# Design review: a minibinder for an ABFB domain protein

The target is the alpha-L-arabinofuranosidase B (ABFB) domain-containing protein of Aneurinibacillus migulanus.

Target sequence: MIISLESLNIPGHFISRYNGLFGAINPVPSLAHKRAATFIWTGDWYYGARGMLRDLYNPQWGFRHRNFRLEFTELPDHTTPMQPQLVADSTFELRRGQANWTNPQMVSFLSVNFPNRFIRHRDLQLWVEPAPWDQEPARSDATFIVRQPLAIPIVPPLT

Starting binder: SVEEEVAKLSPGGRKKEIKKTKKHIKLLKKHYKDLEIVLKTVKDAGALAGTPGNKFLKREAKEKQKIIIIKLKRNKKKLKLLQ

Folding the sequences together gives this model.
Amino acid sequence: MIISLESLNIPGHFISRYNGLFGAINPVPSLAHKRAATFIWTGDWYYGARGMLRDLYNPQWGFRHRNFRLEFTELPDHTTPMQPQLVADSTFELRRGQANWTNPQMVSFLSVNFPNRFIRHRDLQLWVEPAPWDQEPARSDATFIVRQPLAIPIVPPLT
Amino acid sequence: SVEEEVAKLSPGGRKKEIKKTKKHIKLLKKHYKDLEIVLKTVKDAGALAGTPGNKFLKREAKEKQKIIIIKLKRNKKKLKLLQ
């Protein structure tokens, strides 16, 4: 499923790859920003499903946590044998938004290997941190609105 | 304990904690009601109530409601001690 993810509490800012190395929330004023804010969710689209957020234009790359920061890096595929730690660090569970359970467009991403830690923003950077559903700003920082993809996949021209 | 937490507070700290505790009780009550809406939506889904996503929502909503009841009891006790 191809998606873009807008911050609940900083409107106009989307989960994005940043400097080729990290996750951030960013505005999307250009096509390049829109491309950096468009991801493939590799799992099923139901609550409790597990998946990865992979880059649309370079799907071998995606998000993992390291030292509780969200990093942008090469992830396992069918050609790399099991790397269980990297698989666990890059796998998230789809949840209803920590800030709003009644709106199905609002979601949070739980780490599968660190219980109670969610993808959240802090200082416009992305982290994997506790986001209790009854505590602001953490619950809102970890809640994202599912949007139609900001960028459409480009089929490479024939050479 | 809740008794020990309250006993440590100055008079100004008590007033601040009363406001905080009232606000938290309101949030817990609202969230409980929102979870009732989620459970009703799943119940009303008929044949779709058995999908993996709806089974997950039902289980998580019920578990969260149990936690909210415990937190409400604790915070209501705290509020009585503060007042």
């Amino acid at each position: 499923m191809i998606i873009s993810l807008e911050s609940l509490n900083i409107p106009g800012h989307f989960i994005s790859r940043y400097n080729g190395l990290f996750g951030a929330i960013n505005p999307v004023p250009s096509l390049a920003h829109k491309r950096a804010a468009t991801f493939i969710w590799t799992g099923d689209w139901y609550y409790g499903a597990r998946g990865m957020l992979r880059d649309l234009y370079n799907p071998q790359w995606g998000f993992r946590h390291r030292n509780f920061r969200l990093e942008f890096t090469e992830l396992p595929d069918h050609t790399t044998p099991m790397q269980p730690q990297l698989v666990a660090d890059s796998t998230f569970e789809l949840r209803r938004g920590q800030a709003n359970w009644t709106n199905p467009q609002m979601v949070s991403f739980l780490s599968v290997n660190f219980p109670n830690r969610f993808i959240r923003h802090r200082d416009l950077q992305l982290w994997v941190e506790p986001a209790p559903w009854d505590q602001e700003p953490a619950r809102s920082d970890a809640t994202f609105i599912v949007r139609q993809p900001l960028a459409i996949p480009i089929v490479p021209p024939l050479t | 304990s809740v008794e020990e937490e309250v006993a440590k507070l100055s008079p100004g700290g008590r007033k601040k904690e009363i406001k905080k505790t009232k606000k938290h009780i309101k949030l817990l009550k609202k969230h409980y009601k929102d979870l009732e809406i989620v459970l009703k939506t799943v119940k009303d889904a008929g044949a779709l109530a058995g999908t993996p996503g709806n089974k997950f929502l039902k289980r998580e909503a019920k578990e969260k409601q149990k936690i909210i009841i415990i937190k409400l009891k604790r915070n209501k006790k705290k509020l009585k001690l503060l007042q």

All structures and binding effects described here are computed, not measured.

## 1. p.Pro52Gly/p.Gly53Ser

In binder helix 3, Pro52 rests against target Tyr46, while Gly53 grazes Tyr46 and Tyr47. Consider p.Pro52Gly/p.Gly53Ser. Relative to the starting binder, predicted affinity is lowered, so the starting binder remains the parent sequence, the best design so far. The variant cannot be placed reliably on the target. Losing the rigid proline ring may loosen packing, but either mutation could be responsible.

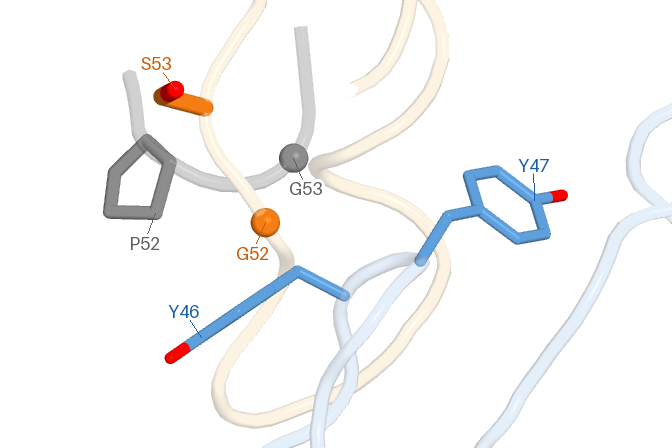
p.Pro52Gly/p.Gly53Ser overlaid on the parent pose near target Tyr46 and Tyr47, with old side chains gray, new ones orange and target residues blue. In every panel, a dashed line is a polar contact in that particular model; the text follows the consensus of the predictions, so the two can differ.

## 2. p.Leu35Lys

Leu35, in binder helix 2, lies against target Trp101. The predicted outcome of p.Leu35Lys is a loss of binding, and the mutation is dropped. The new contacts are uncertain, but a charged amine may be poorly accommodated beside the largely nonpolar indole.

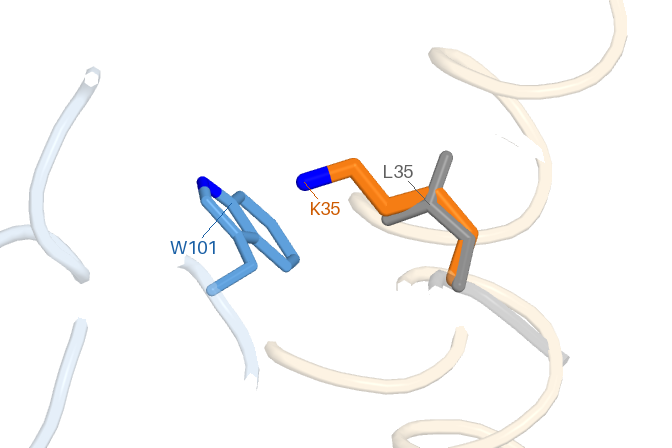
p.Leu35Lys overlaid on the parent pose near target Trp101.

## 3. p.Leu28Phe/p.Ile37Met

Binder Leu28 and Ile37, in helix 2, touch target Trp133 and Thr102, respectively. The p.Leu28Phe/p.Ile37Met variant is expected to lose affinity and is set aside. No dependable pose emerges. The bulkier ring or the more flexible methionine could disturb the fit.

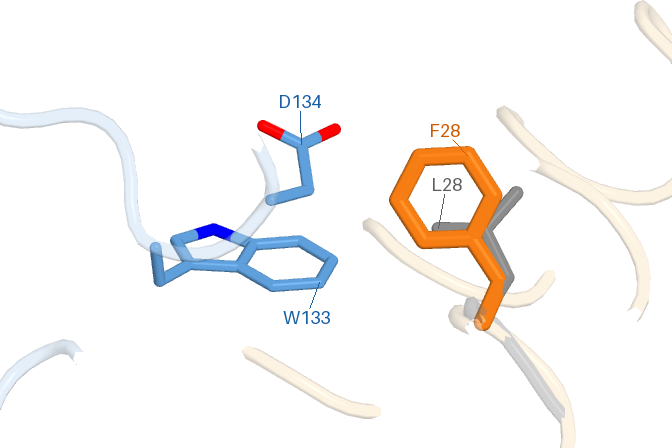
p.Leu28Phe overlaid on the parent pose near target Trp133 and Asp134.

## 4. p.Lys64Ser

The binder is changed by p.Lys64Ser, shortening a helix 3 residue that contacts target Trp101. What follows for predicted binding is impairment, so Lys64 stays. Although the geometry is unresolved, serine probably cannot replace lysine's long reach toward the ring.

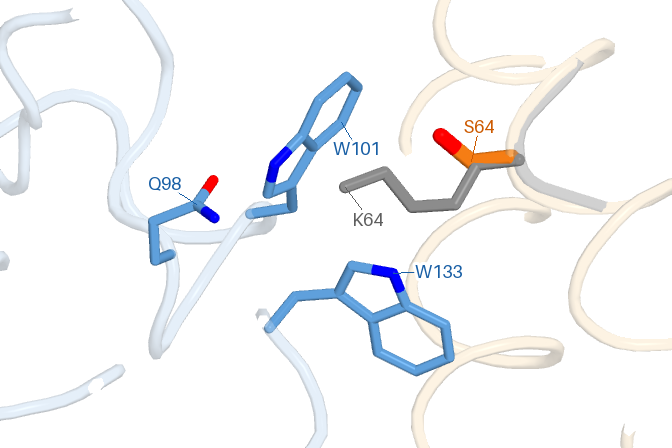
p.Lys64Ser overlaid on the parent pose near target Trp101 and Trp133.

## 5. p.Val38Thr

Val38, in binder helix 2, also meets target Trp101. Consider p.Val38Thr. Relative to the parent sequence, computed affinity is lowered, and valine is retained. The bound arrangement is unclear, but swapping a methyl for a hydroxyl changes size little, suggesting a preference for nonpolar surface here.

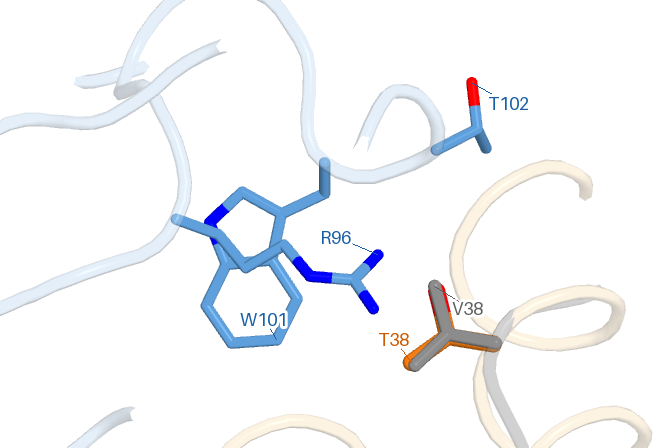
p.Val38Thr overlaid on the parent pose near target Trp101 and Thr102.

## 6. p.Pro52Gly/p.Leu57Ile

In binder helix 3, Pro52 contacts target Tyr46, and Leu57 contacts target Tyr47 and Arg96. The modelled outcome of p.Pro52Gly/p.Leu57Ile is a loss of binding, and neither mutation is kept. With no trustworthy pose, glycine's flexibility and isoleucine's branching near the backbone both remain possible causes.

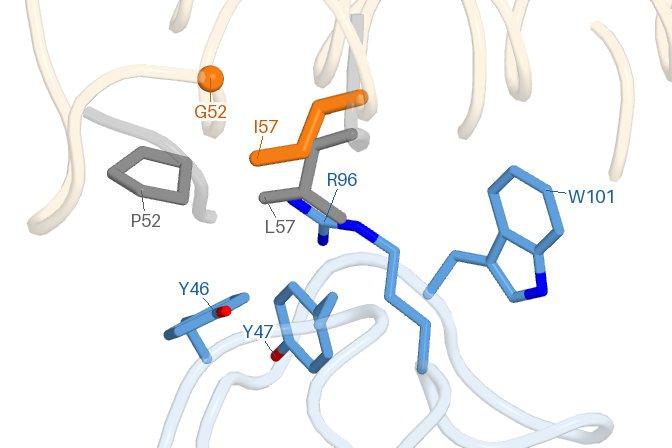
p.Pro52Gly/p.Leu57Ile with target Tyr46, Tyr47, Arg96 and Trp101.

## 7. p.Gly53Ser

Binder Gly53, which brushes target Tyr46 and Tyr47, now changes alone. The p.Gly53Ser variant is predicted to lose affinity, so glycine stays. The variant's placement is uncertain, but there may be too little room for even a small side chain. This mutation could account for some of the loss in variant 1.

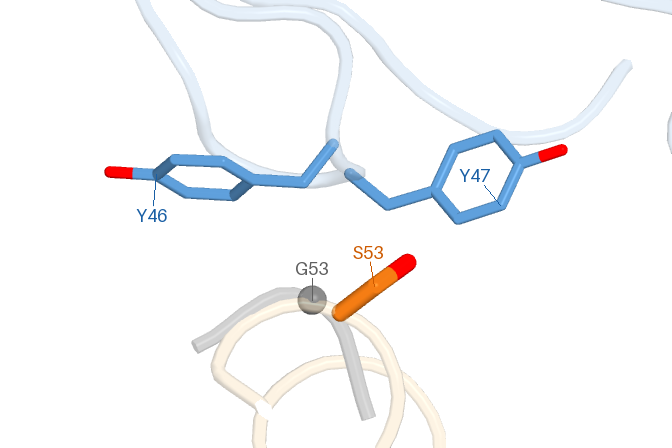
p.Gly53Ser with target Tyr46 and Tyr47.

## 8. p.Leu27Met

The binder is changed by p.Leu27Met, where helix 2 leans on target Asp134. What follows for computed binding is no net effect, and the parent sequence stands. New contacts cannot be assigned, though one similarly sized hydrophobic residue plausibly substitutes for the other.

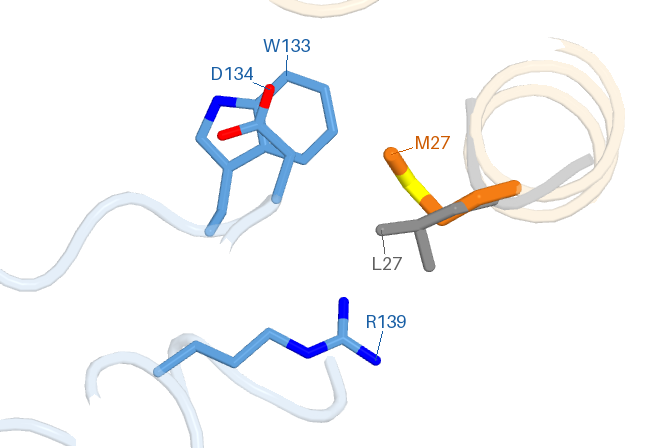
p.Leu27Met with target Trp133, Asp134 and Arg139.

## 9. p.Asp34Asn

Asp34, in binder helix 2, sits against target Thr102. Consider p.Asp34Asn. Relative to the parent sequence, predicted affinity is lowered, and aspartate remains. The negative charge may matter, but the original contact does not explain why, and the variant offers no reliable pose.

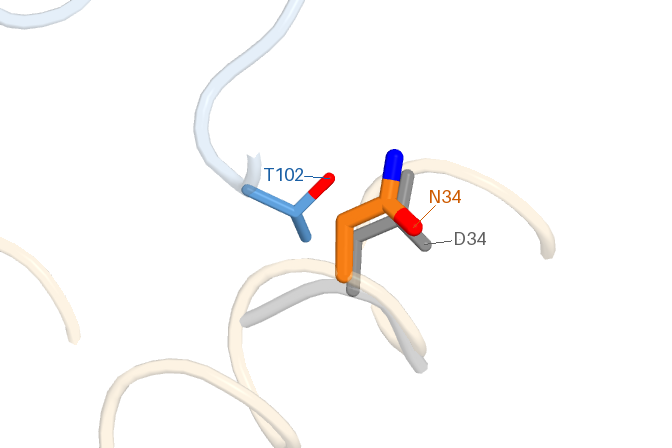
p.Asp34Asn overlaid on the parent pose near target Thr102.

## 10. p.Glu4Lys

Glu4, in binder helix 1, makes no consistent target contact. The predicted outcome of p.Glu4Lys is no real change in binding, and it is not adopted. Charge reversal is probably tolerated because the site lies outside the interface. This pose is also uncertain, so such uncertainty need not imply weaker predicted binding.

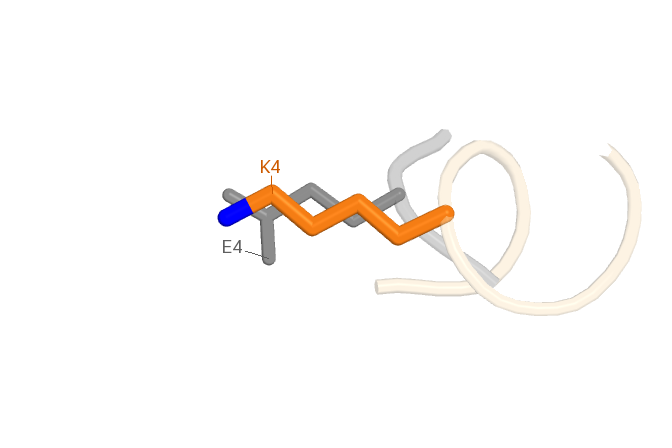
p.Glu4Lys, with no target residue close enough to draw.

## 11. p.Ile37Val/p.Lys71Gln

Binder Ile37 touches target Thr102, while Lys71, in binder helix 3, forms a salt bridge with target Asp134. The p.Ile37Val/p.Lys71Gln variant is expected to lose affinity and is discarded. Its contacts are undetermined. Neutral glutamine cannot preserve the salt bridge, a plausible cost, although the smaller valine may also contribute.

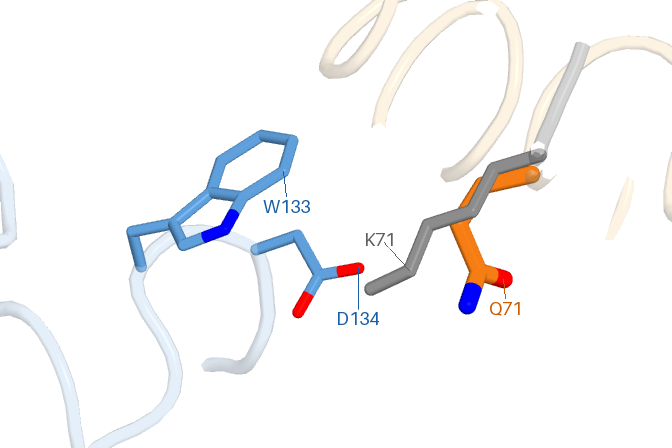
p.Lys71Gln with target Trp133 and Asp134.

## 12. p.Lys64Leu

The binder is changed by p.Lys64Leu, again replacing the lysine beside target Trp101. What follows for modelled binding is impairment, leaving the parent sequence unchanged. The pose is unresolved. Since neither serine nor leucine substitutes, the aromatic ring may favor lysine's length, its positive charge or both.

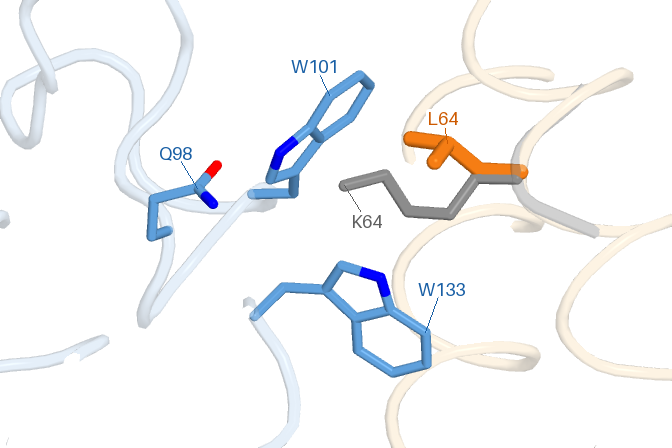
p.Lys64Leu overlaid on the parent pose near target Trp101 and Trp133.

## 13. p.Phe56Ile

Phe56, in binder helix 3, contacts target Tyr47, Gly48 and Arg95. Consider p.Phe56Ile. Predicted affinity is raised, and this variant becomes the parent sequence.

Ile56 touches only Tyr47. Binder Glu60 leaves target Trp101 to pack against and hydrogen-bond with Tyr47, while binder Val38 gains contact with target Thr102. Removing the bulky ring may let neighboring residues settle more favorably around the tyrosine.

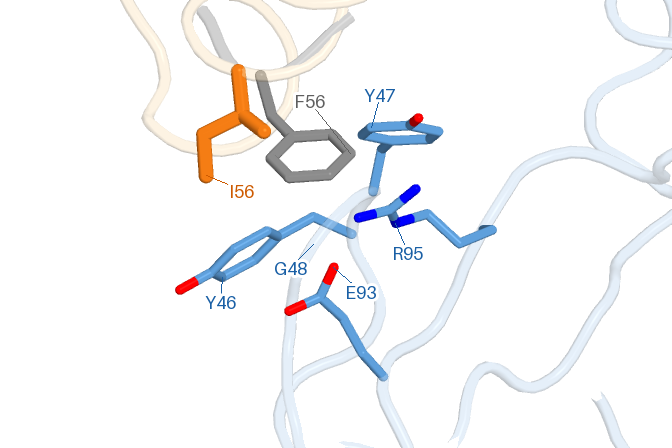
p.Phe56Ile with target Tyr47, Gly48 and Arg95.

## 14. p.Lys76Arg

Lys76, in binder helix 3, has no persistent partner on the target. The computed outcome of p.Lys76Arg is no real change in binding, so lysine stays. Arginine finds no partner either, consistent with a conservative exchange outside the interface.

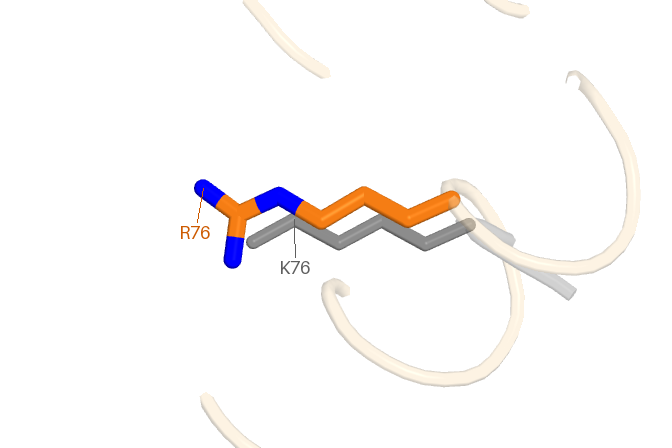
p.Lys76Arg, with no target residue near enough to show.

## 15. p.Ala61Pro

Ala61, within binder helix 3, lightly touches target Trp101. The p.Ala61Pro variant is predicted to lose a great deal of affinity and is rejected. No bound arrangement is well supported. Proline lacks the backbone hydrogen-bond donor a helix needs, so it probably distorts a segment carrying many interface residues.

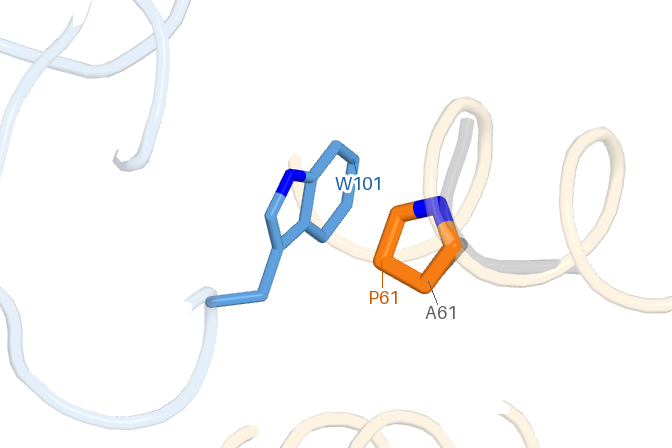
p.Ala61Pro overlaid on the parent pose near target Trp101.

## 16. p.Leu35Ala/p.Glu60Asp

Binder Leu35 contacts target Trp101, while binder Glu60 packs and hydrogen-bonds with target Tyr47 and forms a salt bridge with Arg95. The binder is changed by p.Leu35Ala/p.Glu60Asp. What follows for predicted binding is a large enhancement, and both mutations join the parent sequence.

Ala35 has no stable target contact. Asp60 preserves glutamate's interactions and adds packing with Trp101, which binder Ala61 now also rests against. Binder His31 trades its Trp101 contact for a hydrogen bond to target Arg139, and binder Val38 loses target Thr102. The shorter side chains may let the helices fit better around Trp101, but neither mutation can be credited alone.

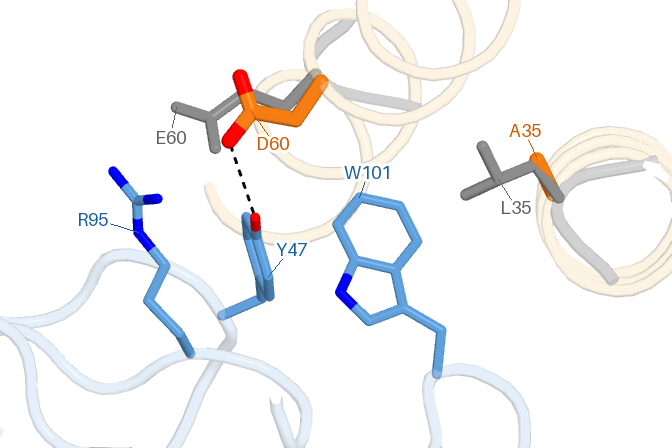
p.Leu35Ala/p.Glu60Asp with target Tyr47, Arg95 and Trp101.

## 17. p.His31Ile

His31, in binder helix 2, lies against target Trp133 and hydrogen-bonds to target Arg139. Consider p.His31Ile. Relative to the parent sequence, predicted affinity is greatly raised, and the mutation is kept.

Ile31 gives up the hydrogen bond and packs against target Trp133 and Asp134. Trp133 also gains binder Ile67 as a partner and loses binder Leu28. A better hydrophobic fit around the indole may outweigh the lost polar interaction.

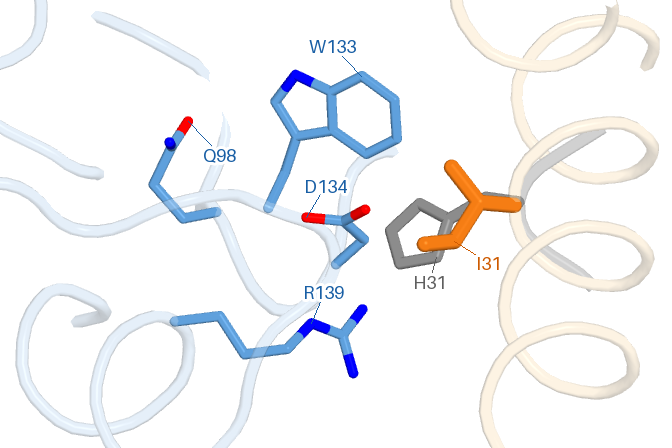
p.His31Ile with target Trp133, Asp134 and Arg139.

## Final design and target preferences

The best design carries p.His31Ile/p.Leu35Ala/p.Phe56Ile/p.Glu60Asp. It is predicted to bind far better than the starting binder, and its interface is modelled with confidence.

Final sequence: SVEEEVAKLSPGGRKKEIKKTKKHIKLLKKIYKDAEIVLKTVKDAGALAGTPGNKILKRDAKEKQKIIIIKLKRNKKKLKLLQ

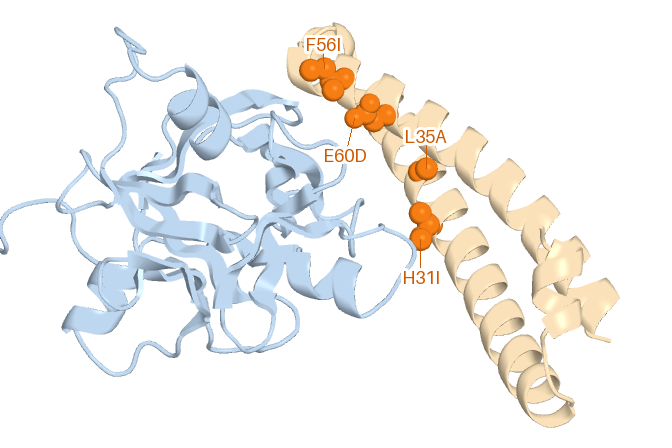
The final complex, with the target pale blue, the binder pale orange and side chains that differ from the start as orange spheres.

The predictions favor mostly aliphatic packing around the target's aromatic loop residues. Binder Pro52 covers target Tyr46, and binder Ile56 and Leu57 meet Tyr47. Target Trp101 is met by binder Val38, Leu57, Ala61 and the long Lys64, and target Trp133 by binder Ile31, Ile67 and Ile68. Isoleucine is favored over the original rings at binder positions 31 and 56, and the short Ala35 and Asp60 are favored as a pair.

Polar contacts complete the modelled interface. Binder Asp60 engages target Tyr47 and Arg95, while binder His24 and Lys71 give target Asp134 a hydrogen bond and a salt bridge. Beside target Thr102, binder Asp34 is preferred to asparagine.

In the binder, the predictions argue against lysine at 35, threonine at 38, serine at 53, serine or leucine at 64, and especially proline at 61.